The target is FADD (Fas-associated via death domain), an adaptor in cell-death signalling, here from the spiny-rayed fishes, Acanthomorphata. The site is a mostly helical surface where phenylalanines and leucines lie among polar and charged side chains.

The target sequence: MSADPFKQKLLQVSNQLTESQLKDLTFLCGFIGKARLEKITQGYELFEVLIERKKIQHDDAVFLSDLLTQVGRSDLSDLFTTGNLGPTGGPNDPRDAEGVNINLAAEVIAEHLGRNWRKLARKLGLSEVKIKNIERRGQQMDLEEVAMEVVREWRSTRRGEAKAEHLLVALRACEMNLTAEKVEERLREASEQ

The starting design, a 92-residue minibinder: GKEELKKEYLEDREEIIKRVKKEFKEQVEKGREIVYRAYKDEIENSDDKEEMIKKYEQALGFSFYLNKELALEKLYDSLDDNEEDYLEKLNQ

The predicted pose of the binder on its target:
């Protein structure tokens, strides 16, 4: 009977964790809840919760890779972030190529977007509830910080499908063509270095 | 009344933000302790201390990034739930 290669890799990692490392990993996953955490005695039990909570999947295990690095197991984290995944890992990893591009675009947007952040947020598909939440937090932020929140919230809603191109399309839909040009220039400069 | 519901909503919202910020700060500090413990002896005993310090600094970055993302996710979810409860009460 064929086994799931991803789950086989998770079991391999589970078998190589020390008890201390598992305790540290479960602590870092405090969002799981105390009652559930107390019942975890093996790494694969933790990893099954991470799958259930959609923190990892076969083509996006960056969350686990980062946890493993934090507990000093970079050797195990490399199983998920080297060559065997798409363009360097999970969709929200700030270190993959698309994540780098989104971060560069966000920096330009934060610098130039100004007061019109709500229009961009709507074109990115954020709900009015999420826009209102950003507005409330923005009363204690400058406009650059608000723009960063818009991009962060948008990335969160895309669950790994976020691309810098989506930001460019939205900027042009908002008639923010100068900002879009500055984003394109920054992305081109980064690719030429 | 409606004025009392709005006041309760705003108070609950403020408590959510305070709680999430406090938990975030605590988690960041504990994450730093875990990373330090994981790398302390390797840095002291390494033939290439500069490389091990770079790995340690990378792990610190992952720790902060992880805690920031989890805190924001919890914040957004809690604020959305609070607002939905408020809007439902207004429709009754």
């Amino acid at each position: 009977m064929s086994a799931d290669p991803f789950k086989q890799k998770l079991l391999q990692v589970s078998n190589q964790l020390t008890e201390s490392q598992l305790k540290d990993l479960t602590f870092l996953c405090g969002f799981i809840g105390k009652a559930r955490l107390e019942k975890i005695t093996q790494g694969y039990e933790l990893f099954e919760v991470l799958i259930e909570r959609k923190k990892i999947q076969h083509d996006d295990a960056v969350f686990l890779s980062d946890l493993l690095t934090q507990v000093g197991r970079s050797d195990l984290s490399d199983l998920f972030t080297t060559g065997n995944l798409g363009p360097t890992g999970g969709p929200n990893d700030p270190r993959d190529a698309e994540g780098v591009n989104i971060n560069l675009a966000a920096e330009v947007i934060a610098e130039h977007l100004g007061r019109n952040w709500r229009k961009l947020a709507r074109k990115l598909g954020l709900s009015e509830v999420k826009i209102k939440n950003i507005e409330r937090r923005g009363q204690q932020m400058d406009l650059e910080e608000v723009a960063m929140e818009v991009v962060r919230e948008w990335r969160s809603t895309r669950r790994g499908e976020a691309k810098a191109e989506h930001l460019l399309v939205a900027l042009r839909a908002c008639e923010m063509n100068l900002t879009a040009e500055k984003v394109e220039e920054r992305l081109r400069e980064a690719s030429e270095q | 009344g409606k004025e009392e519901l709005k006041k309760e909503y705003l108070e609950d919202r403020e408590e959510i933000i305070k709680r999430v910020k406090k938990e975030f700060k605590e988690q960041v500090e504990k994450g730093r302790e875990i990373v330090y413990r994981a790398y302390k002896d390797e840095i002291e005993n390494s033939d290439d201390k500069e490389e091990m310090i770079k790995k340690y600094e990378q792990a610190l970055g992952f720790s902060f990034y992880l805690n920031k993302e989890l805190a924001l996710e919890k914040l957004y979810d809690s604020l959305d739930d609070n607002e939905e409860d408020y809007l439902e009460k207004l429709n009754q």

All structures and outcomes here come from computer predictions, and none has been measured.

The binder meets the site with two helices. On helix 1, its I34 rests against target D24, F27 and L28. On helix 2, its L66 and L70 together cover target F31, F63 and L67. Each candidate makes one or more replacements in the best binder so far, the working design, and is compared with it.

Binder Y76, on helix 2, lies against target R137 and hydrogen bonds to target E149. Is the Y76F candidate predicted to bind less well than the starting design? No, about as well, and the tyrosine stays. The binder shifts, and the ring, stripped of its hydroxyl, finds no lasting contact. The hydrogen bond seems to contribute little.

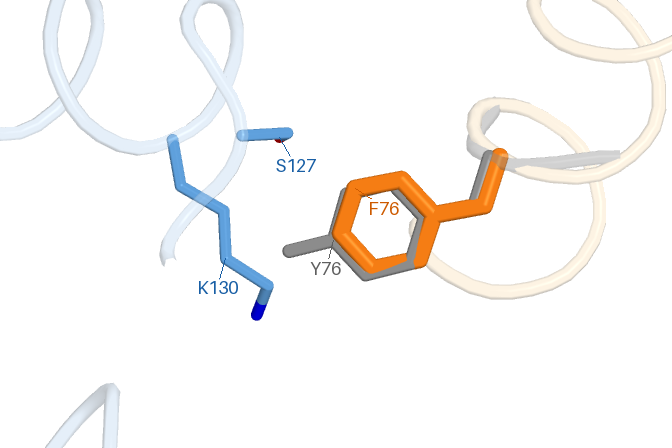
Y76F near target S127 and K130, with the old binder laid onto the new pose, the old side chain gray, the new one orange and target residues blue. The close-ups each come from a single predicted structure, whose polar contacts are dashed; the text follows the consensus of the predictions, so the two can differ.

Earlier on helix 2, binder S63 sits against target Q70. Is the S63N candidate a stronger binder in the prediction? Yes, far stronger, and it becomes the working design. The asparagine itself only grazes target L28 and Q70, but the binder repositions and its Q27 gains a hydrogen bond to the backbone of target F27. The benefit may come from how the whole binder settles.

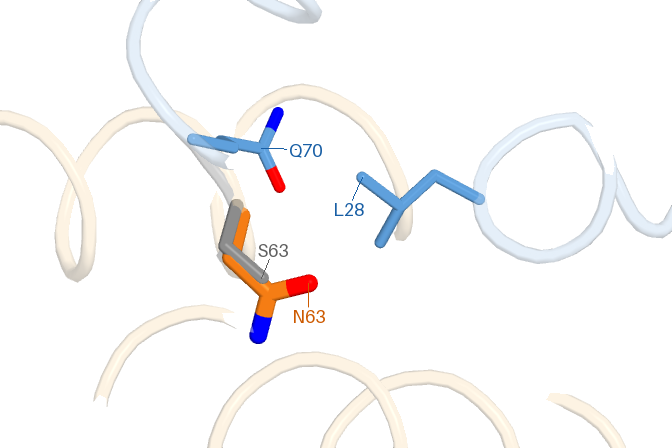
S63N with target L28 and Q70, the old binder laid onto the new pose.

Binder A71, on helix 2, just brushes target F31. Does A71F help or harm predicted binding? It harms it greatly. Two aromatic rings might have stacked, but the new one makes no stable contact with the target, and a salt bridge gained between binder D80 and target R136 does not rescue it. The contacts leave the size of this loss unexplained.

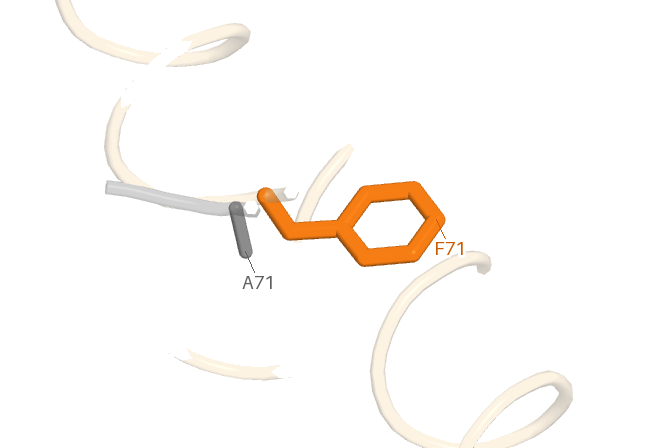
A71F, the old binder laid onto the new pose, with no target residue near enough to draw.

On helix 1, binder R37 forms a salt bridge with target D24. On helix 2, binder F62 covers target D66, T69 and Q70, and binder L66 meets target F63 and L67. Do R37Y, F62S and L66I together make the modelled binder stickier? No, less sticky. The binder moves, the tyrosine finds no partner and the serine loses target T69. The isoleucine adds target D66, and binder N63 settles against target Q70. The lost salt bridge and ring are plausible costs, though no single replacement can be blamed.

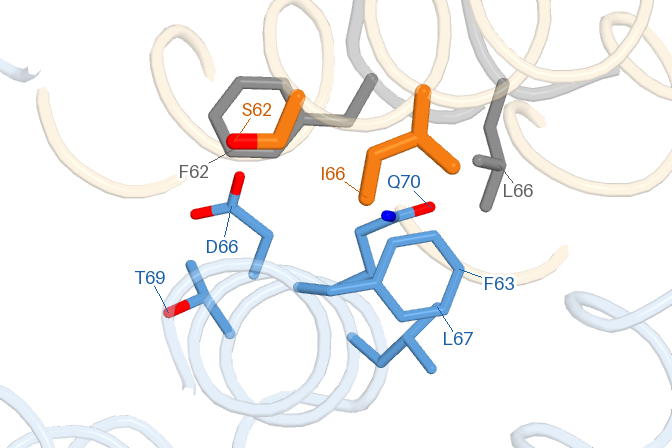
F62S and L66I with target F63, D66, L67, T69 and Q70.

Binder N63 lightly touches target L28 and Q70. Is N63D likely to strengthen binding? No, it is predicted to weaken it sharply, and the binder can no longer be placed with confidence. Aspartate is nearly the same shape as asparagine, so the trouble probably lies in putting a charge beside a leucine, or in losing the amide's hydrogen bond donor.

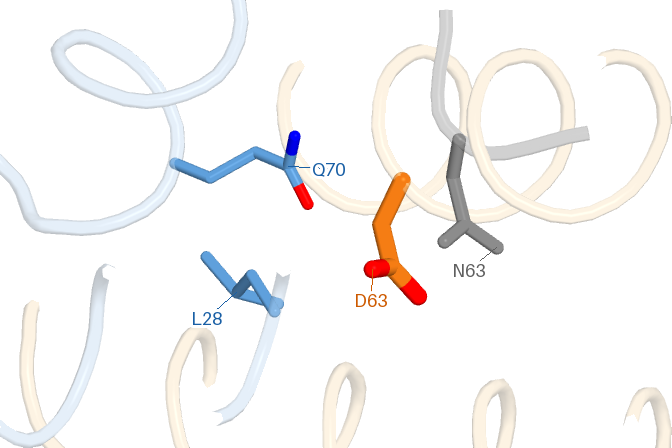
N63D with target L28 and Q70.

Binder G31, on helix 1, is just within reach of target L28. Is the G31W candidate expected to bind less well than the working design? Yes, far less well. No reliable bound arrangement emerges. Having no side chain, glycine lets a helix come very close to its partner, and tryptophan probably needs more room than this spot offers.

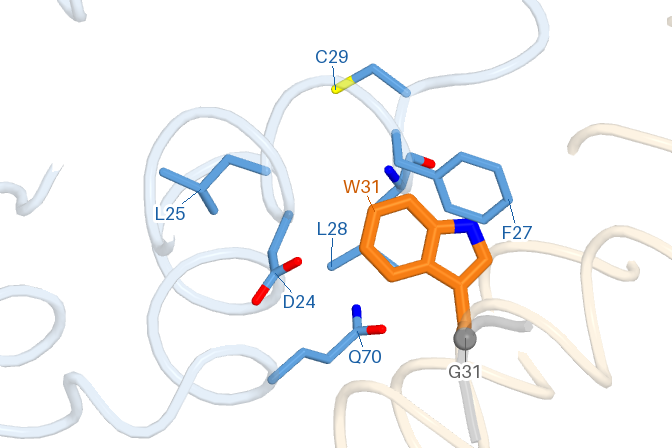
G31W laid onto the earlier design's pose, with target D24, L25, F27, L28, C29 and Q70.

Binder A59, on helix 2, rests on target T69. Is the A59S candidate a stronger binder by prediction? No, far weaker, and its position on the target becomes uncertain. Serine adds only an oxygen, but a hydroxyl is costly to bury without a hydrogen bond partner, which may be the problem here.

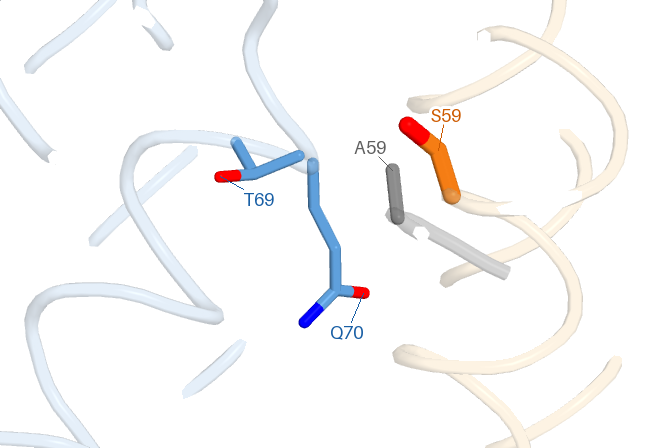
A59S with target T69 and Q70.

Binder L66 nestles against target F63 and L67. Does L66F help or harm computed binding? It harms it. The ring keeps both neighbours and adds target L28, but the binder shifts and its Q27 loses the hydrogen bond to target F27. Extra bulk on one helix seems to cost a contact on the other.

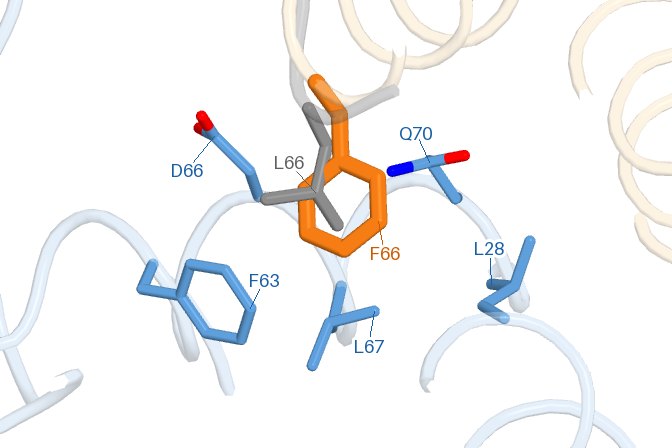
L66F with target L28, F63, D66, L67 and Q70, the old binder laid onto the new pose.

Binder Y39, on helix 1, hydrogen bonds to the backbone of target T69 and touches target G72. On helix 2, binder F62 spans target D66, T69 and Q70, while binder E69 has no regular partner. Are Y39D, F62G and E69L expected to make the binder stickier? No, much less sticky, with no trustworthy placement. Two aromatic contacts are removed, and glycine tends to loosen a helix, but the effects of the three replacements cannot be separated.

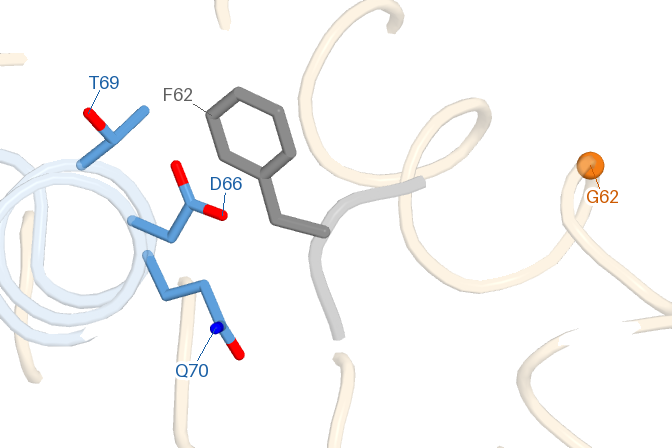
F62G laid onto the earlier design's pose, with target D66, T69 and Q70.

Binder E23, on helix 1, skims target F31. Is E23L likely to strengthen binding? No, the prediction is much weaker, and where the binder sits is unclear. Leucine looks a natural partner for phenylalanine, and the faint original contact does not explain why it fares so poorly.

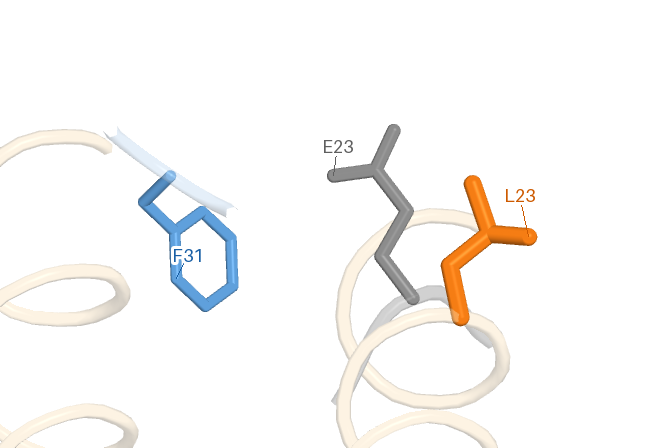
E23L laid onto the earlier design's pose, with target F31.

Binder A38, on helix 1, fits against target V71. Is the A38T candidate predicted to bind less well? Yes, far less well, and it has no dependable position on the target. Threonine branches right beside the backbone and carries a hydroxyl, so it may be too wide or too polar for a space that suits a methyl group.

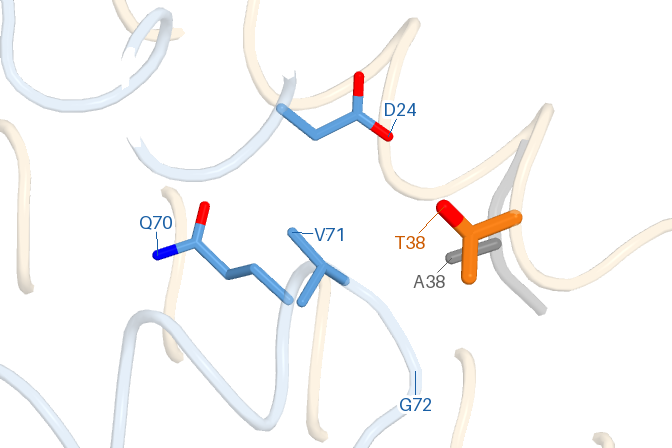
A38T with target D24, Q70, V71 and G72.

In the working design, which still carries only S63N, binder Y76 has no consistent contact with the target. Is the Y76W candidate a stronger binder as modelled? No, about equivalent, so the replacement is not kept. The larger ring reaches target R137 to no evident benefit. With three aromatics faring alike, this position appears tolerant.

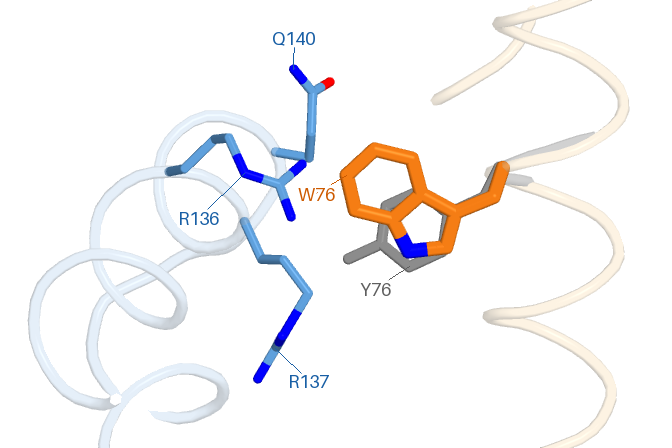
Y76W with target R136, R137 and Q140, the old binder laid onto the new pose.

Binder F62 lies across target D66, T69 and Q70. Does F62I help or harm predicted binding? It helps, and joins S63N in the working design. The binder adjusts, and isoleucine keeps those neighbours while also reaching target R95. A compact hydrophobic side chain may fit this surface better than a ring, while supplying bulk that serine and glycine lack.

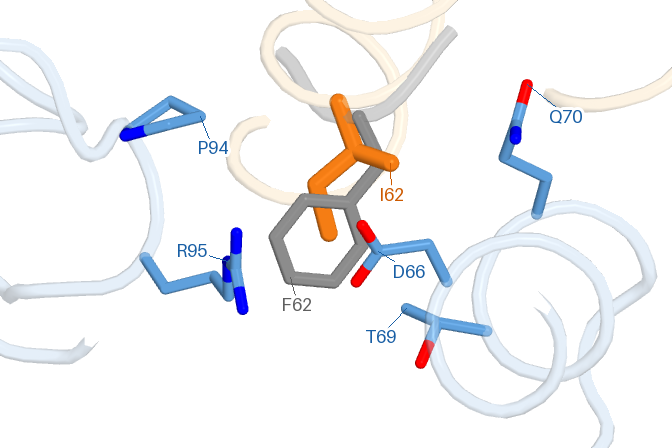
F62I with target D66, T69, Q70, P94 and R95, the old binder laid onto the new pose.

Binder E57, on helix 2, has glancing contact with target V100, L104 and R186. Does E57Q make the modelled binder stickier? No, about equally sticky, and the glutamate stays. The neutral glutamine holds on to nothing in the target, which suggests that neither the charge nor those light touches matter much.

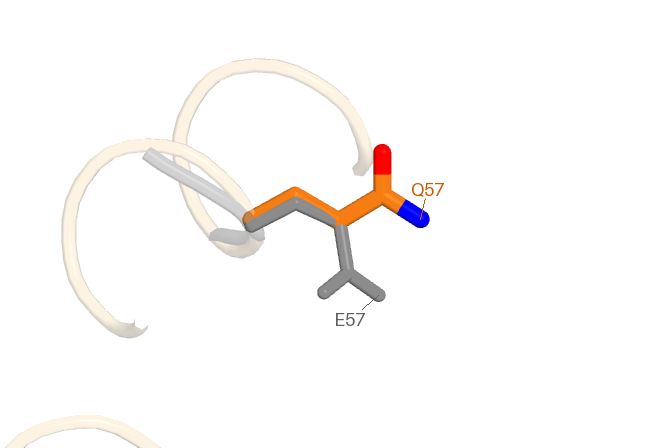
E57Q, the old binder laid onto the new pose, with no target residue near enough to draw.

Binder E69 now brushes target R152. Is E69D likely to strengthen binding? No, it is predicted to weaken it severely. The binder shifts, and the aspartate, one carbon shorter, ends up close to target E149. Repulsion between the two negative charges is a likely cause.

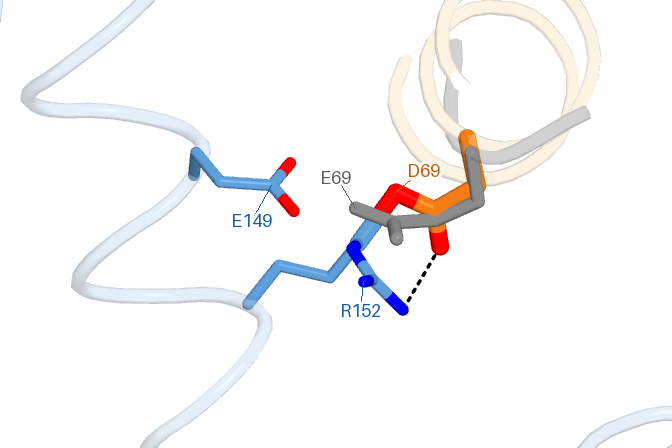
E69D with target E149 and R152, the old binder laid onto the new pose.

Binder R19 on helix 1, and M52 and N67 on helix 2, all lack a regular partner on the target. Is a candidate with R19N, M52A and N67T expected to bind less well? No, it is predicted to bind better, and all three enter the working design. Only the threonine reaches the target, lightly touching its F31. As the binder resettles, however, its E23 and Q27 close onto that same ring, and its N63 hydrogen bonds to target Q70. The gain seems largely indirect and cannot be assigned to one replacement.

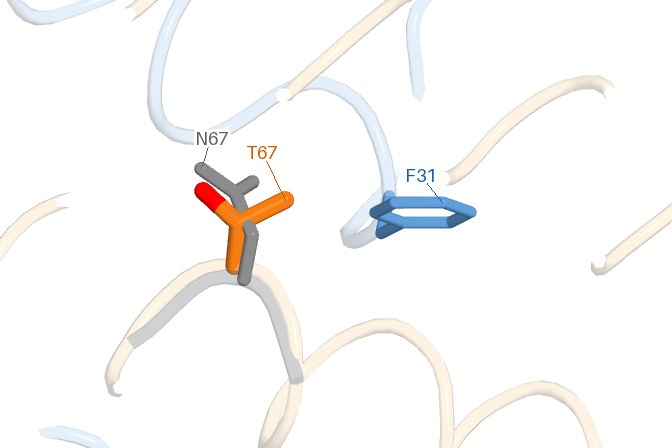
N67T with target F31, the old binder laid onto the new pose.

Binder G31 now grazes target F27 and L28. Is the G31F candidate a stronger binder in the prediction? No, far weaker. The new ring does press against both residues, but the binder is displaced: its E23 leaves target F31, and its Q27 loses both its packing and its hydrogen bond with target F27. As with tryptophan, bulk here probably holds helix 1 away from the surface.

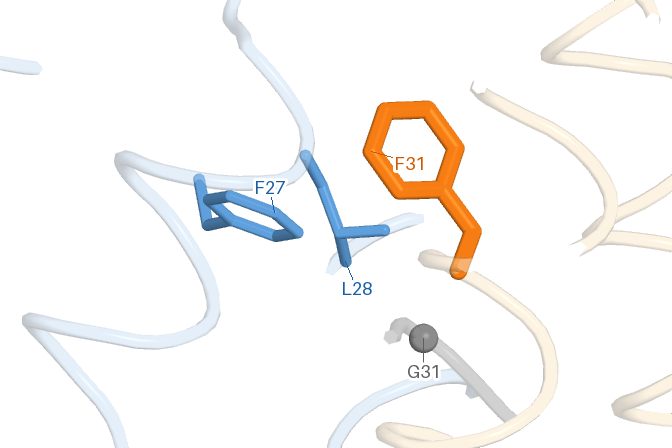
G31F with target F27 and L28.

The best design overall carries R19N, M52A, F62I, S63N and N67T. It is predicted to bind far better than the start, with a confidently modelled interface.

Its sequence: GKEELKKEYLEDREEIIKNVKKEFKEQVEKGREIVYRAYKDEIENSDDKEEAIKKYEQALGINFYLTKELALEKLYDSLDDNEEDYLEKLNQ

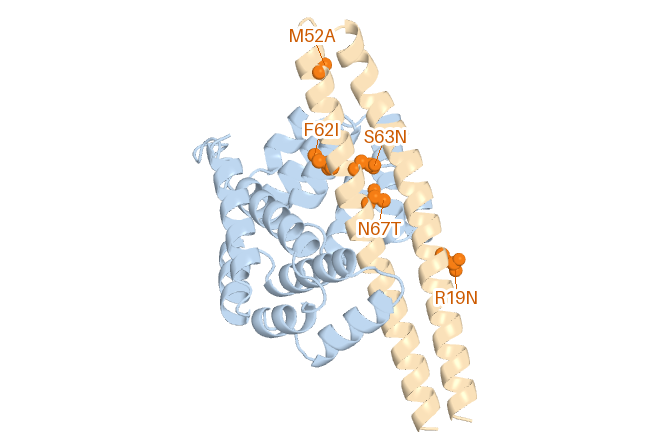
The whole final complex, with the target pale blue, the binder pale orange and the side chains that differ from the start as orange spheres.

The predictions favor a binder that fits closely around the target's hydrophobic residues. Binder I34, L66 and L70 cover target F27, L28, F31, F63 and L67, with binder E23, Q27, A71 and K74 also gathered around target F31. Hydrogen bonds run from binder Q27 and Y39 to the target backbone, and from binder N63 to target Q70. Binder R37, E73 and E83 form salt bridges with target D24, K55 and R136 respectively, though none of these bridges is tested alone.

On the binder, the favored side chains are small where the fit looks tight: glycine at 31 and alanine at 38, 59 and 71. The predictions also prefer medium aliphatic residues at 62 and 66, neutral asparagine at 63, and glutamate at 23 and 69, while 57 and 76 tolerate the conservative replacements tried. They argue against aromatic rings at 31, 66 and 71, hydroxyls at 38 and 59, leucine at 23, and aspartate at 63 or 69. Against this target, an added local contact appears to be worth little if it unseats the rest of the binder.